The surface this nanobody comes to cover is a patch of helices and connecting loops on SufU, a zinc-dependent sulfurtransferase from Bacillus subtilis. All structures and binding outcomes here are computed, so experiments might show something different.

The target sequence is: MSFNANLDTLYRQVIMDHYKNPRNKGVLNDSIVVDMNNPTCGDRIRLTMKLDGDIVEDAKFEGEGCSISMASASMMTQAIKGKDIETALSMSKIFSDMMQGKEYDDSIDLGDIEALQGVSKFPARIKCATLSWKALEKGVAKEEGGN

The starting nanobody is: EVQLVESGGGVVQPGGSLRLSCAASGFTSDDDDDYWYRQAAGIERELIASISDDGATWYVKSVKGRFTISRDNSENTMYLQMNSLRAEDTGLYYCAKLKDLNADLIDFFDIDHAYWGQGTLVTVSS

This is the structural model for those sequences.
């Protein structure tokens, strides 16, 4: 029997809120553009980001897909705005560990992203939840000029 | 129609092993997760293991390291290898598939949106 029954209800409400009321939905002009898709869920996302030095100045997303992928994109863009790139990538690493069921650094406040921790129980949904984070990583790599 | 049929349950001593099978038929997609749940007397069904089409797995802490979920797509069959069985593993074991991956997914924790087998009984006793 789960000691987290009330917590699961709260997490479902947070996911639904981000799905129905997405933060940072839209497209930025003159920005880093990353398109990603996940054929398993049918999800598609376009992430647009503006960097000011090593700071994520703004980030927006457009796309279509399941509630998990859209809520994850909303949570991710909300969390990374105003953060330096190193912090944003650290959040991506922590989220990846969370999805794999690994121990992760819980000293960093992930905010609403914690609501997605139950997705690890549903392996097909993990790719849905990580799509926006992979887009972030790809976008940062483009700006850093990786060969 | 999806039909799920469990088999392989039985009586076993503590420390013993069993292999459960779940034969699936009538499904139209290979990209659904497969799940094992168990239910002890007086307790709600508990998700204990899951596997995706590409082989990614999850296990509840109480069975991790002892149970192994696997899948044979050529046979449309999922398995649960249960080793080092304990008295608290006694219960009715069900396999499950979700009905619709593309519907409103906010209720993915809600087992009312799954197909179920009939269950197979596992009894761990001396």
């Amino acid at each position: 029997m789960s000691f987290n029954a009330n917590l699961d209800t709260l997490y479902r409400q947070v996911i639904m809120d981000h799905y129905k009321n997405p933060r940072n939905k839209g497209v930025l002009n003159d920005s880093i553009v990353v398109d990603m898709n996940n054929p398993t869920c049918g999800d598609r996302i376009r992430l647009t980001m503006k960097l000011d030095g090593d700071i994520v100045e703004d980030a927006k997303f457009e796309g279509e897909g399941c509630s998990i992928s859209m809520a994850s994109a909303s949570m991710m863009t909300q969390a990374i705005k105003g953060k330096d790139i190193e912090t944003a990538l650290s959040m991506s690493k922590i989220f990846s560990d969370m999805m794999q069921g690994k121990e992760y650094d819980d000293s960093i406040d992930l905010g609403d992203i914690e609501a997605l921790q139950g997705v690890s129980k549903f392996p097909a949904r993990i790719k849905c939840a990580t799509l926006s984070w992979k887009a972030l990583e790809k976008g940062v790599a483009k700006e850093e000029g990786g060969n | 129609e999806v039909q799920l049929v469990e088999s392989g349950g039985g009586v076993v001593q503590p420390g013993g092993s069993l292999r459960l099978s779940c034969a699936a038929s009538g499904f139209t997609s290979d990209d659904d997760d497969d799940y094992w749940y168990r239910q002890a007397a007086g307790i709600e069904r508990e998700l204990i293991a899951s596997i995706s089409d590409d082989g990614a797995t999850w296990y509840v802490k109480s069975v991790k390291g002892r149970f192994t979920i696997s899948r044979d797509n050529s046979e449309n069959t999922m398995y649960l290898q249960m080793n080092s069985l304990r008295a608290e593993d006694t219960g009715l074991y069900y396999c499950a598939k979700l009905k619709d991956l593309n519907a409103d997914l906010i209720d993915f924790f809600d087992i009312d949106h799954a197909y179920w087998g009939q269950g197979t009984l596992v009894t761990v006793s001396s």

Residues are numbered sequentially along each chain, not by an antibody scheme. Each design is built on the best one so far, called the parent. The first parent has no reliable modelled position on the target.

## Design 1: positions 51 and 52

Against the target, the I51->L + S52->Y variant is predicted to perform worse than the parent. These CDR2 swaps reshape a hydrophobic side chain and replace a small polar one with a large ring. Neither binder has a reliable placement, so contacts cannot explain the drop.

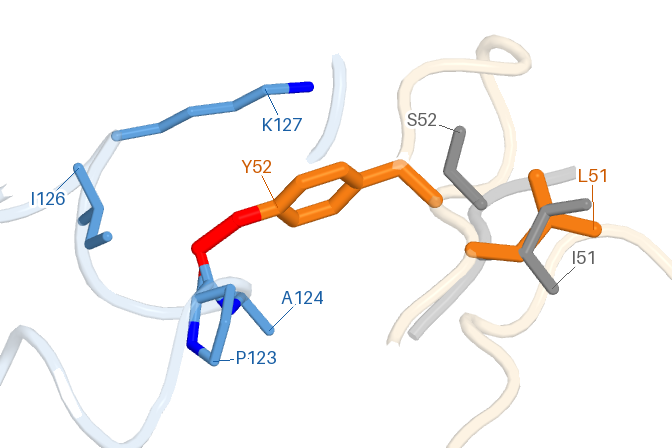
I51->L + S52->Y near target P123, A124, I126 and K127, with the old binder laid onto the new pose (old side chains gray, new orange, target residues blue). Dashes in these pictures mark polar contacts in a single prediction; a bond that most other predictions lack is treated as absent in the text.

## Design 2: positions 52 and 106

The S52->N + I106->L swaps leave predicted affinity about unchanged. Both are mild, keeping CDR2 position 52 polar and CDR3 position 106 hydrophobic. The binder's placement remains uncertain, and neither swap is kept.

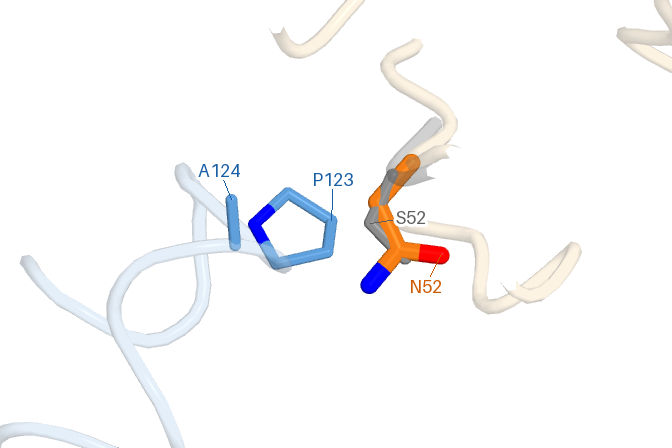
S52->N beside target P123 and A124.

## Design 3: positions 51 and 102

In the model, I51->W + N102->V probably renders the binder less sticky toward the target. CDR2 gains a bulky ring and CDR3 loses a polar amide, but there are no trustworthy contacts to interpret. The parent stays.

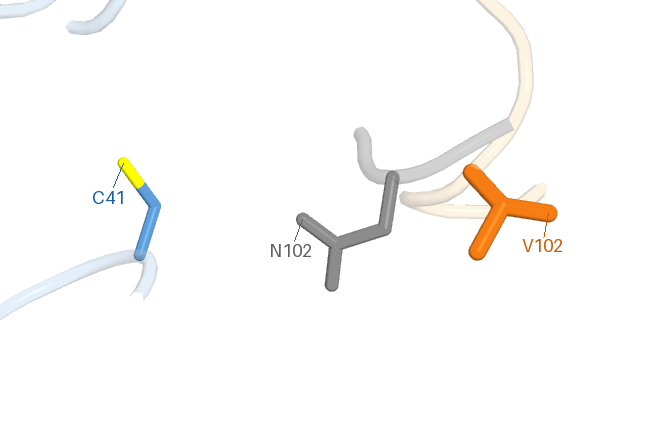
N102->V beside target C41.

## Design 4: positions 50 and 56

With S50->Q + A56->L, predicted binding worsens. Both swaps enlarge small CDR2 residues, though without a settled pose the cause is unclear. The starting sequence remains the parent.

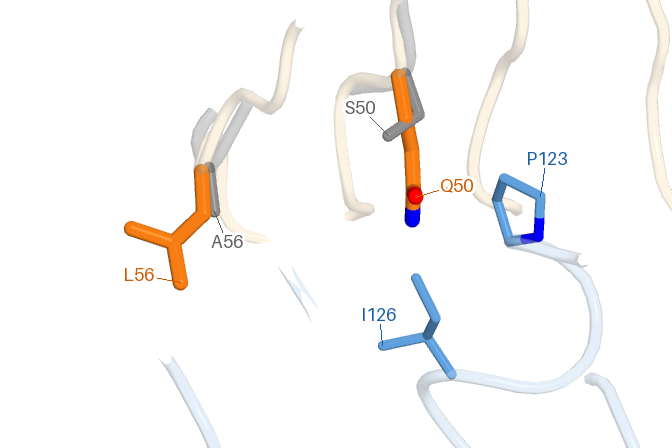
S50->Q + A56->L near target P123 and I126, with the old binder laid onto the new pose.

## Design 5: positions 107 and 108

Following D107->E + F108->L, the complex is predicted to be more stable. The binder now takes a definite position, with L108 in CDR3 resting against target F122, while E107 makes no lasting contact. Leucine may fit beside that aromatic ring better than a rigid phenylalanine does, but neither swap is tested alone. Both carry forward.

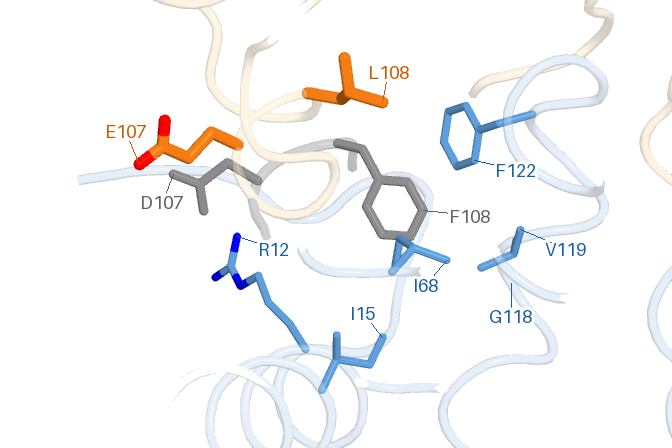
D107->E + F108->L with target R12, I15, I68, G118, V119 and F122.

## Design 6: positions 106 and 109

Relative to the parent, I106->A + F109->L makes an about equivalent binder in the prediction. Binder I106 only grazes target R12, whereas A106 settles against it. Position 109 still brushes target F122 and now also D8.

The pose shifts, adding hydrogen bonds from binder A103 and D104 to target R125 and S67, respectively, but separating framework L47 from target K121. Gains and losses may cancel, and the parent stays.

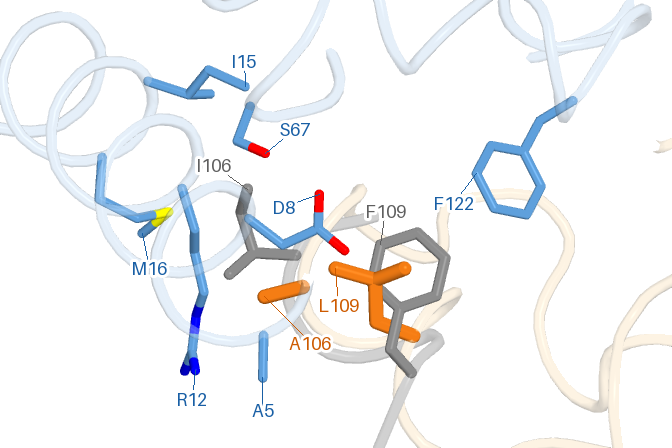
I106->A + F109->L with target D8, R12, I15, M16 and F122.

## Design 7: positions 57 and 58

The T57->W + W58->D variant is predicted to perform far worse than the parent. In the parent's CDR2, T57 lightly touches target P123, and W58 lies against target S120 and K121. The variant has no reliable placement. Aspartate might seem a good partner for lysine, but it probably cannot replace the broad packing face of tryptophan. Added bulk at 57 could also contribute, and both swaps are dropped.

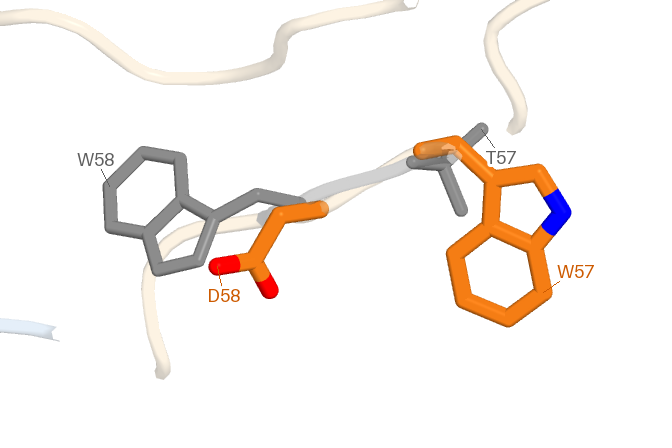
T57->W + W58->D, with the old binder laid onto the new pose and no target residue close enough to draw.

## Design 8: position 106

The I106->Y swap probably compromises predicted affinity. The tyrosine reaches target M16, where isoleucine only skims target R12. As the binder shifts, its A103 meets target C66 and R125, but its L47 leaves target K121 and its L101 backbone loses a hydrogen bond to target R125. Accommodating the ring seems to cost more than it earns, so I106 stays.

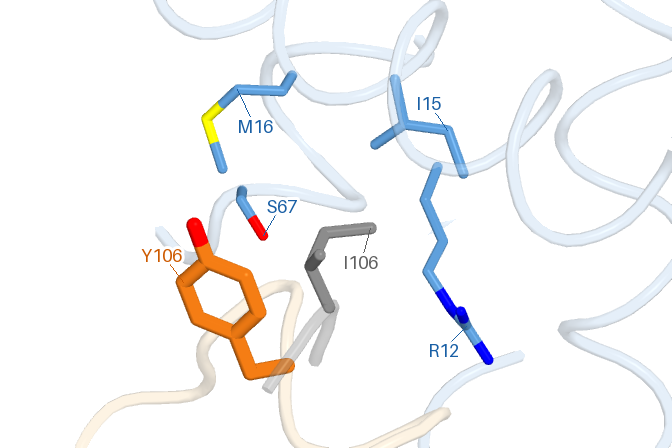
I106->Y with target R12, I15, M16 and S67.

## Design 9: positions 33 and 109

In the model, D33->M + F109->V renders the binder far less sticky. The parent's D33, in CDR1, nestles against target F122, P123 and A124 and hydrogen-bonds to the A124 backbone, while its F109 only brushes target F122. After the swaps, the defined pose is gone. Methionine is a poor substitute for a short, strong hydrogen-bond acceptor, which suggests a cause, although valine may share the blame. Neither is kept.

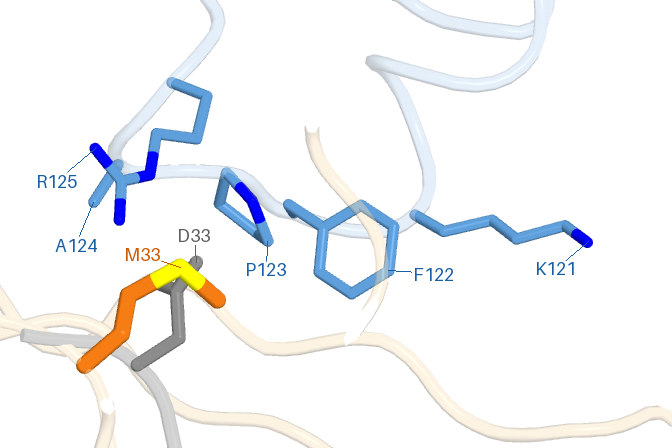
D33->M with target K121, F122, P123, A124 and R125.

## Design 10: positions 58 and 109

With W58->Q + F109->V, predicted binding worsens sharply. The binder again has no settled position, having given up the ring that covers target S120 and K121 and the one that grazes target F122. Both replacements of W58 accompany large losses, but so do both appearances of V109, so their effects cannot be separated. The parent stays.

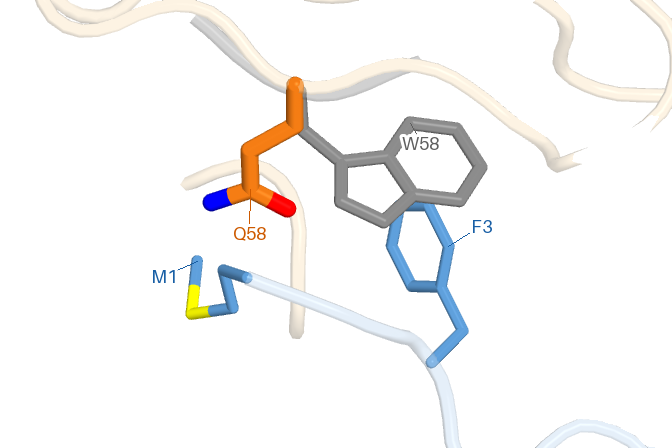
W58->Q near target M1 and F3, with the old binder laid onto the new pose.

## Design 11: positions 56 and 109

Following A56->W + F109->L, the modelled complex is probably less stable. Binder A56 just reaches target P123, whereas W56 leans on target Q100 and I126, and L109 sits more firmly on target F122. The shifted pose adds a salt bridge from binder D53 to target K127 and a hydrogen bond from binder D32 to target T40, but parts binder L47 from target K121. These contacts do not clearly explain a decline. The swaps are not kept.

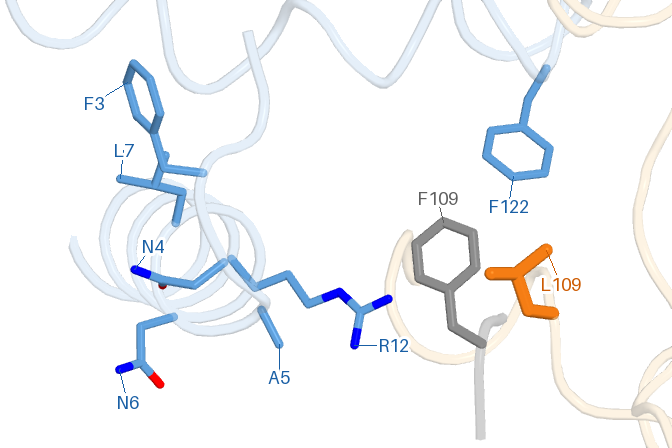
F109->L with target F3, N4, L7, R12 and F122.

## Design 12: positions 105 and 113

Relative to the parent, L105->Y + H113->S makes a better predicted binder. In CDR3, L105 contacts only target I68, while Y105 spreads across target R12, I15, I68 and V119 and hydrogen-bonds through its backbone to target S67. Binder L108 also gains contact with target R125.

Position 113 has no lasting contact before or after, so the likelier explanation is that the ring fills a largely hydrophobic patch more completely. Both swaps carry forward.

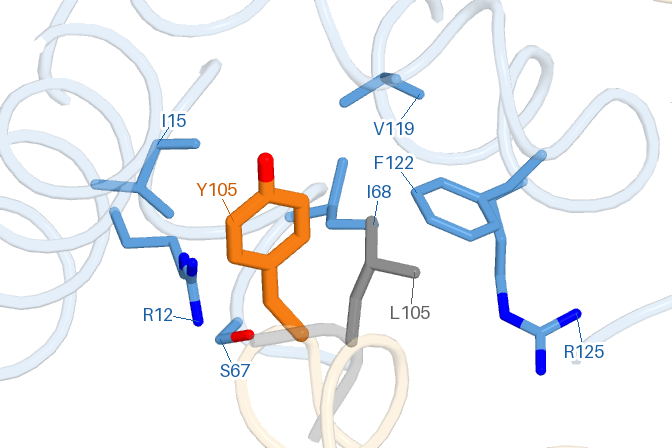
L105->Y with target R12, I15, S67, I68, V119, F122 and R125.

## Design 13: positions 105 and 109

The Y105->L + F109->L variant is predicted to perform worse than the parent. Position 105 leaves its patch for target L7 and F122. Position 109, previously against target R12 and F122, keeps R12 but turns toward the target's N-terminus, hydrogen-bonding with S2 and F3.

In this shifted pose, binder Y35 and Y37 gain target F3, while binder D33 loses target P123 and binder L108 loses target F122. Contacts with a possibly flexible chain end seem poor compensation, and the parent stays.

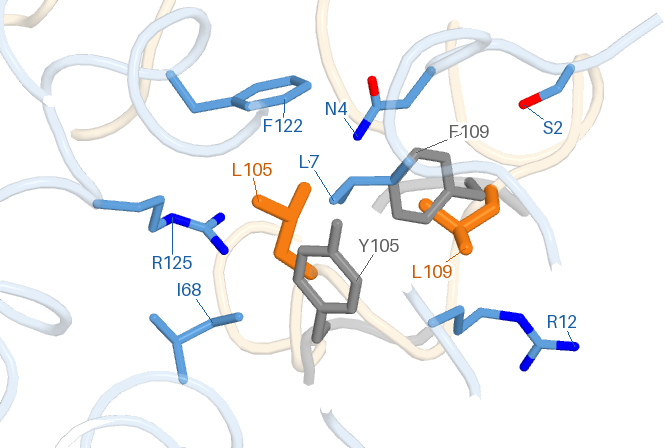
Y105->L + F109->L with target S2, N4, L7, R12, I68 and F122.

## Design 14: positions 98 and 109

The L98->P + F109->L swaps boost predicted affinity. Binder L98 grazes target R125 and P98 makes no steady contact, while L109 keeps phenylalanine's partners, target R12 and F122. Nearby, binder Y105 trades target R12 and S67 for G118 and F122. Binder D104 gains a hydrogen bond to the target S67 backbone, and binder L101 loses its bond to target R125.

Proline restricts the backbone and may favor a useful CDR3 shape. That would fit L109 bringing no improvement in its earlier pairings, but proline is never tested alone. Both swaps carry forward.

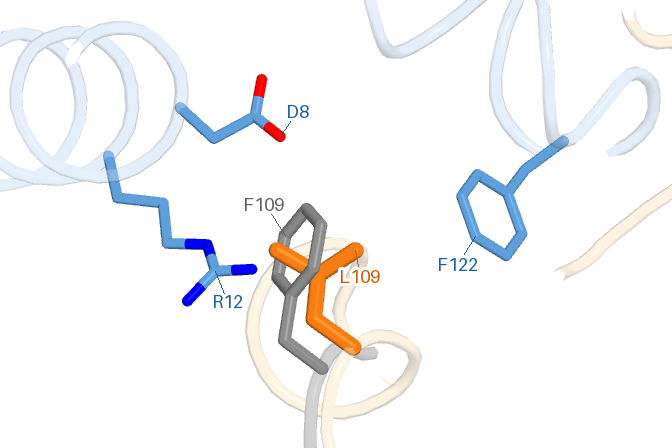
F109->L with target D8, R12 and F122.

## Design 15: position 114

In the model, A114->K renders the binder stickier toward the target. This CDR3 position makes no persistent target contact with either side chain, so contacts do not explain the gain. A positive charge might help balance an acidic loop, though that is conjecture. K114 joins the parent.

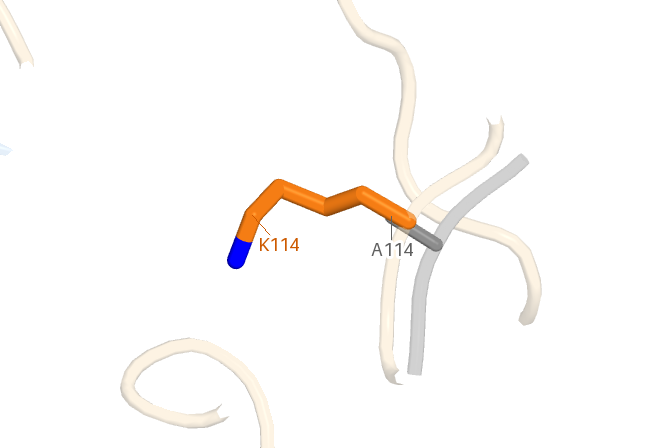
A114->K, with no target residue close enough to draw.

## Design 16: positions 33 and 105

With D33->L + Y105->N, predicted binding worsens greatly. Leucine cannot make D33's side-chain hydrogen bond to the target A124 backbone. Asparagine is probably too small and polar to replace Y105 across target I15, I68, G118, V119 and F122. No reliable pose remains, and either loss could be responsible. Neither swap is kept.

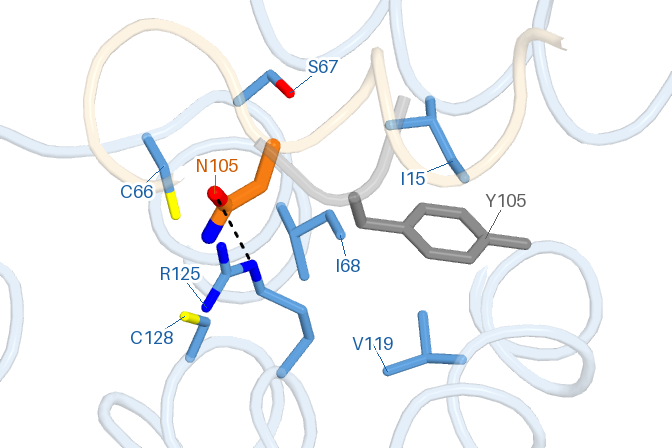
Y105->N with target I15, C66, S67, I68, V119, R125 and C128.

## What the target wants

Design 15 is the best overall, predicted to bind far better than the start and with a confidently modelled interface. It carries L98->P + L105->Y + D107->E + F108->L + F109->L + H113->S + A114->K.

Its sequence is: EVQLVESGGGVVQPGGSLRLSCAASGFTSDDDDDYWYRQAAGIERELIASISDDGATWYVKSVKGRFTISRDNSENTMYLQMNSLRAEDTGLYYCAKPKDLNADYIELLDIDSKYWGQGTLVTVSS

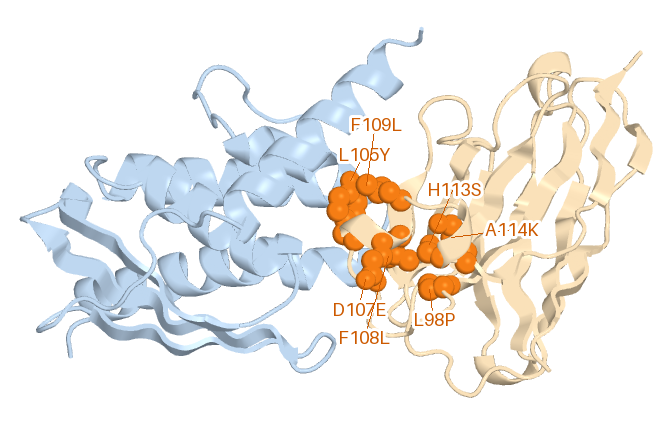
The final complex, with the target pale blue, the binder pale orange and side chains that differ from the start as orange spheres.

The predictions favor a hydrophobic center around target F122, formed by binder Y35, L47, Y105, L108 and L109. An aromatic ring at 105 extends that packing to target I15, I68 and V119, while leucines suit 108 and 109. Alongside, they favor a short hydrogen-bond acceptor at binder 33 for the target A124 backbone, and a broad ring at binder 58 over target S120 and K121.

Polar contacts complete the modelled interface. Binder D32, D54 and D110 form salt bridges with target R125, K127 and R12, respectively, and binder D104 hydrogen-bonds to target S67. Binder P98 and K114 appear worth keeping even without direct contacts.

The predictions disfavor designs that give up D33, W58 or Y105, put valine at 109 or add bulk to the small CDR2 residues, though that evidence comes from paired swaps. Tyrosine at 106 is probably best avoided too. New contacts that come with a shift of the whole binder bring no predicted benefit here, so the favored approach is to improve packing while preserving the pose.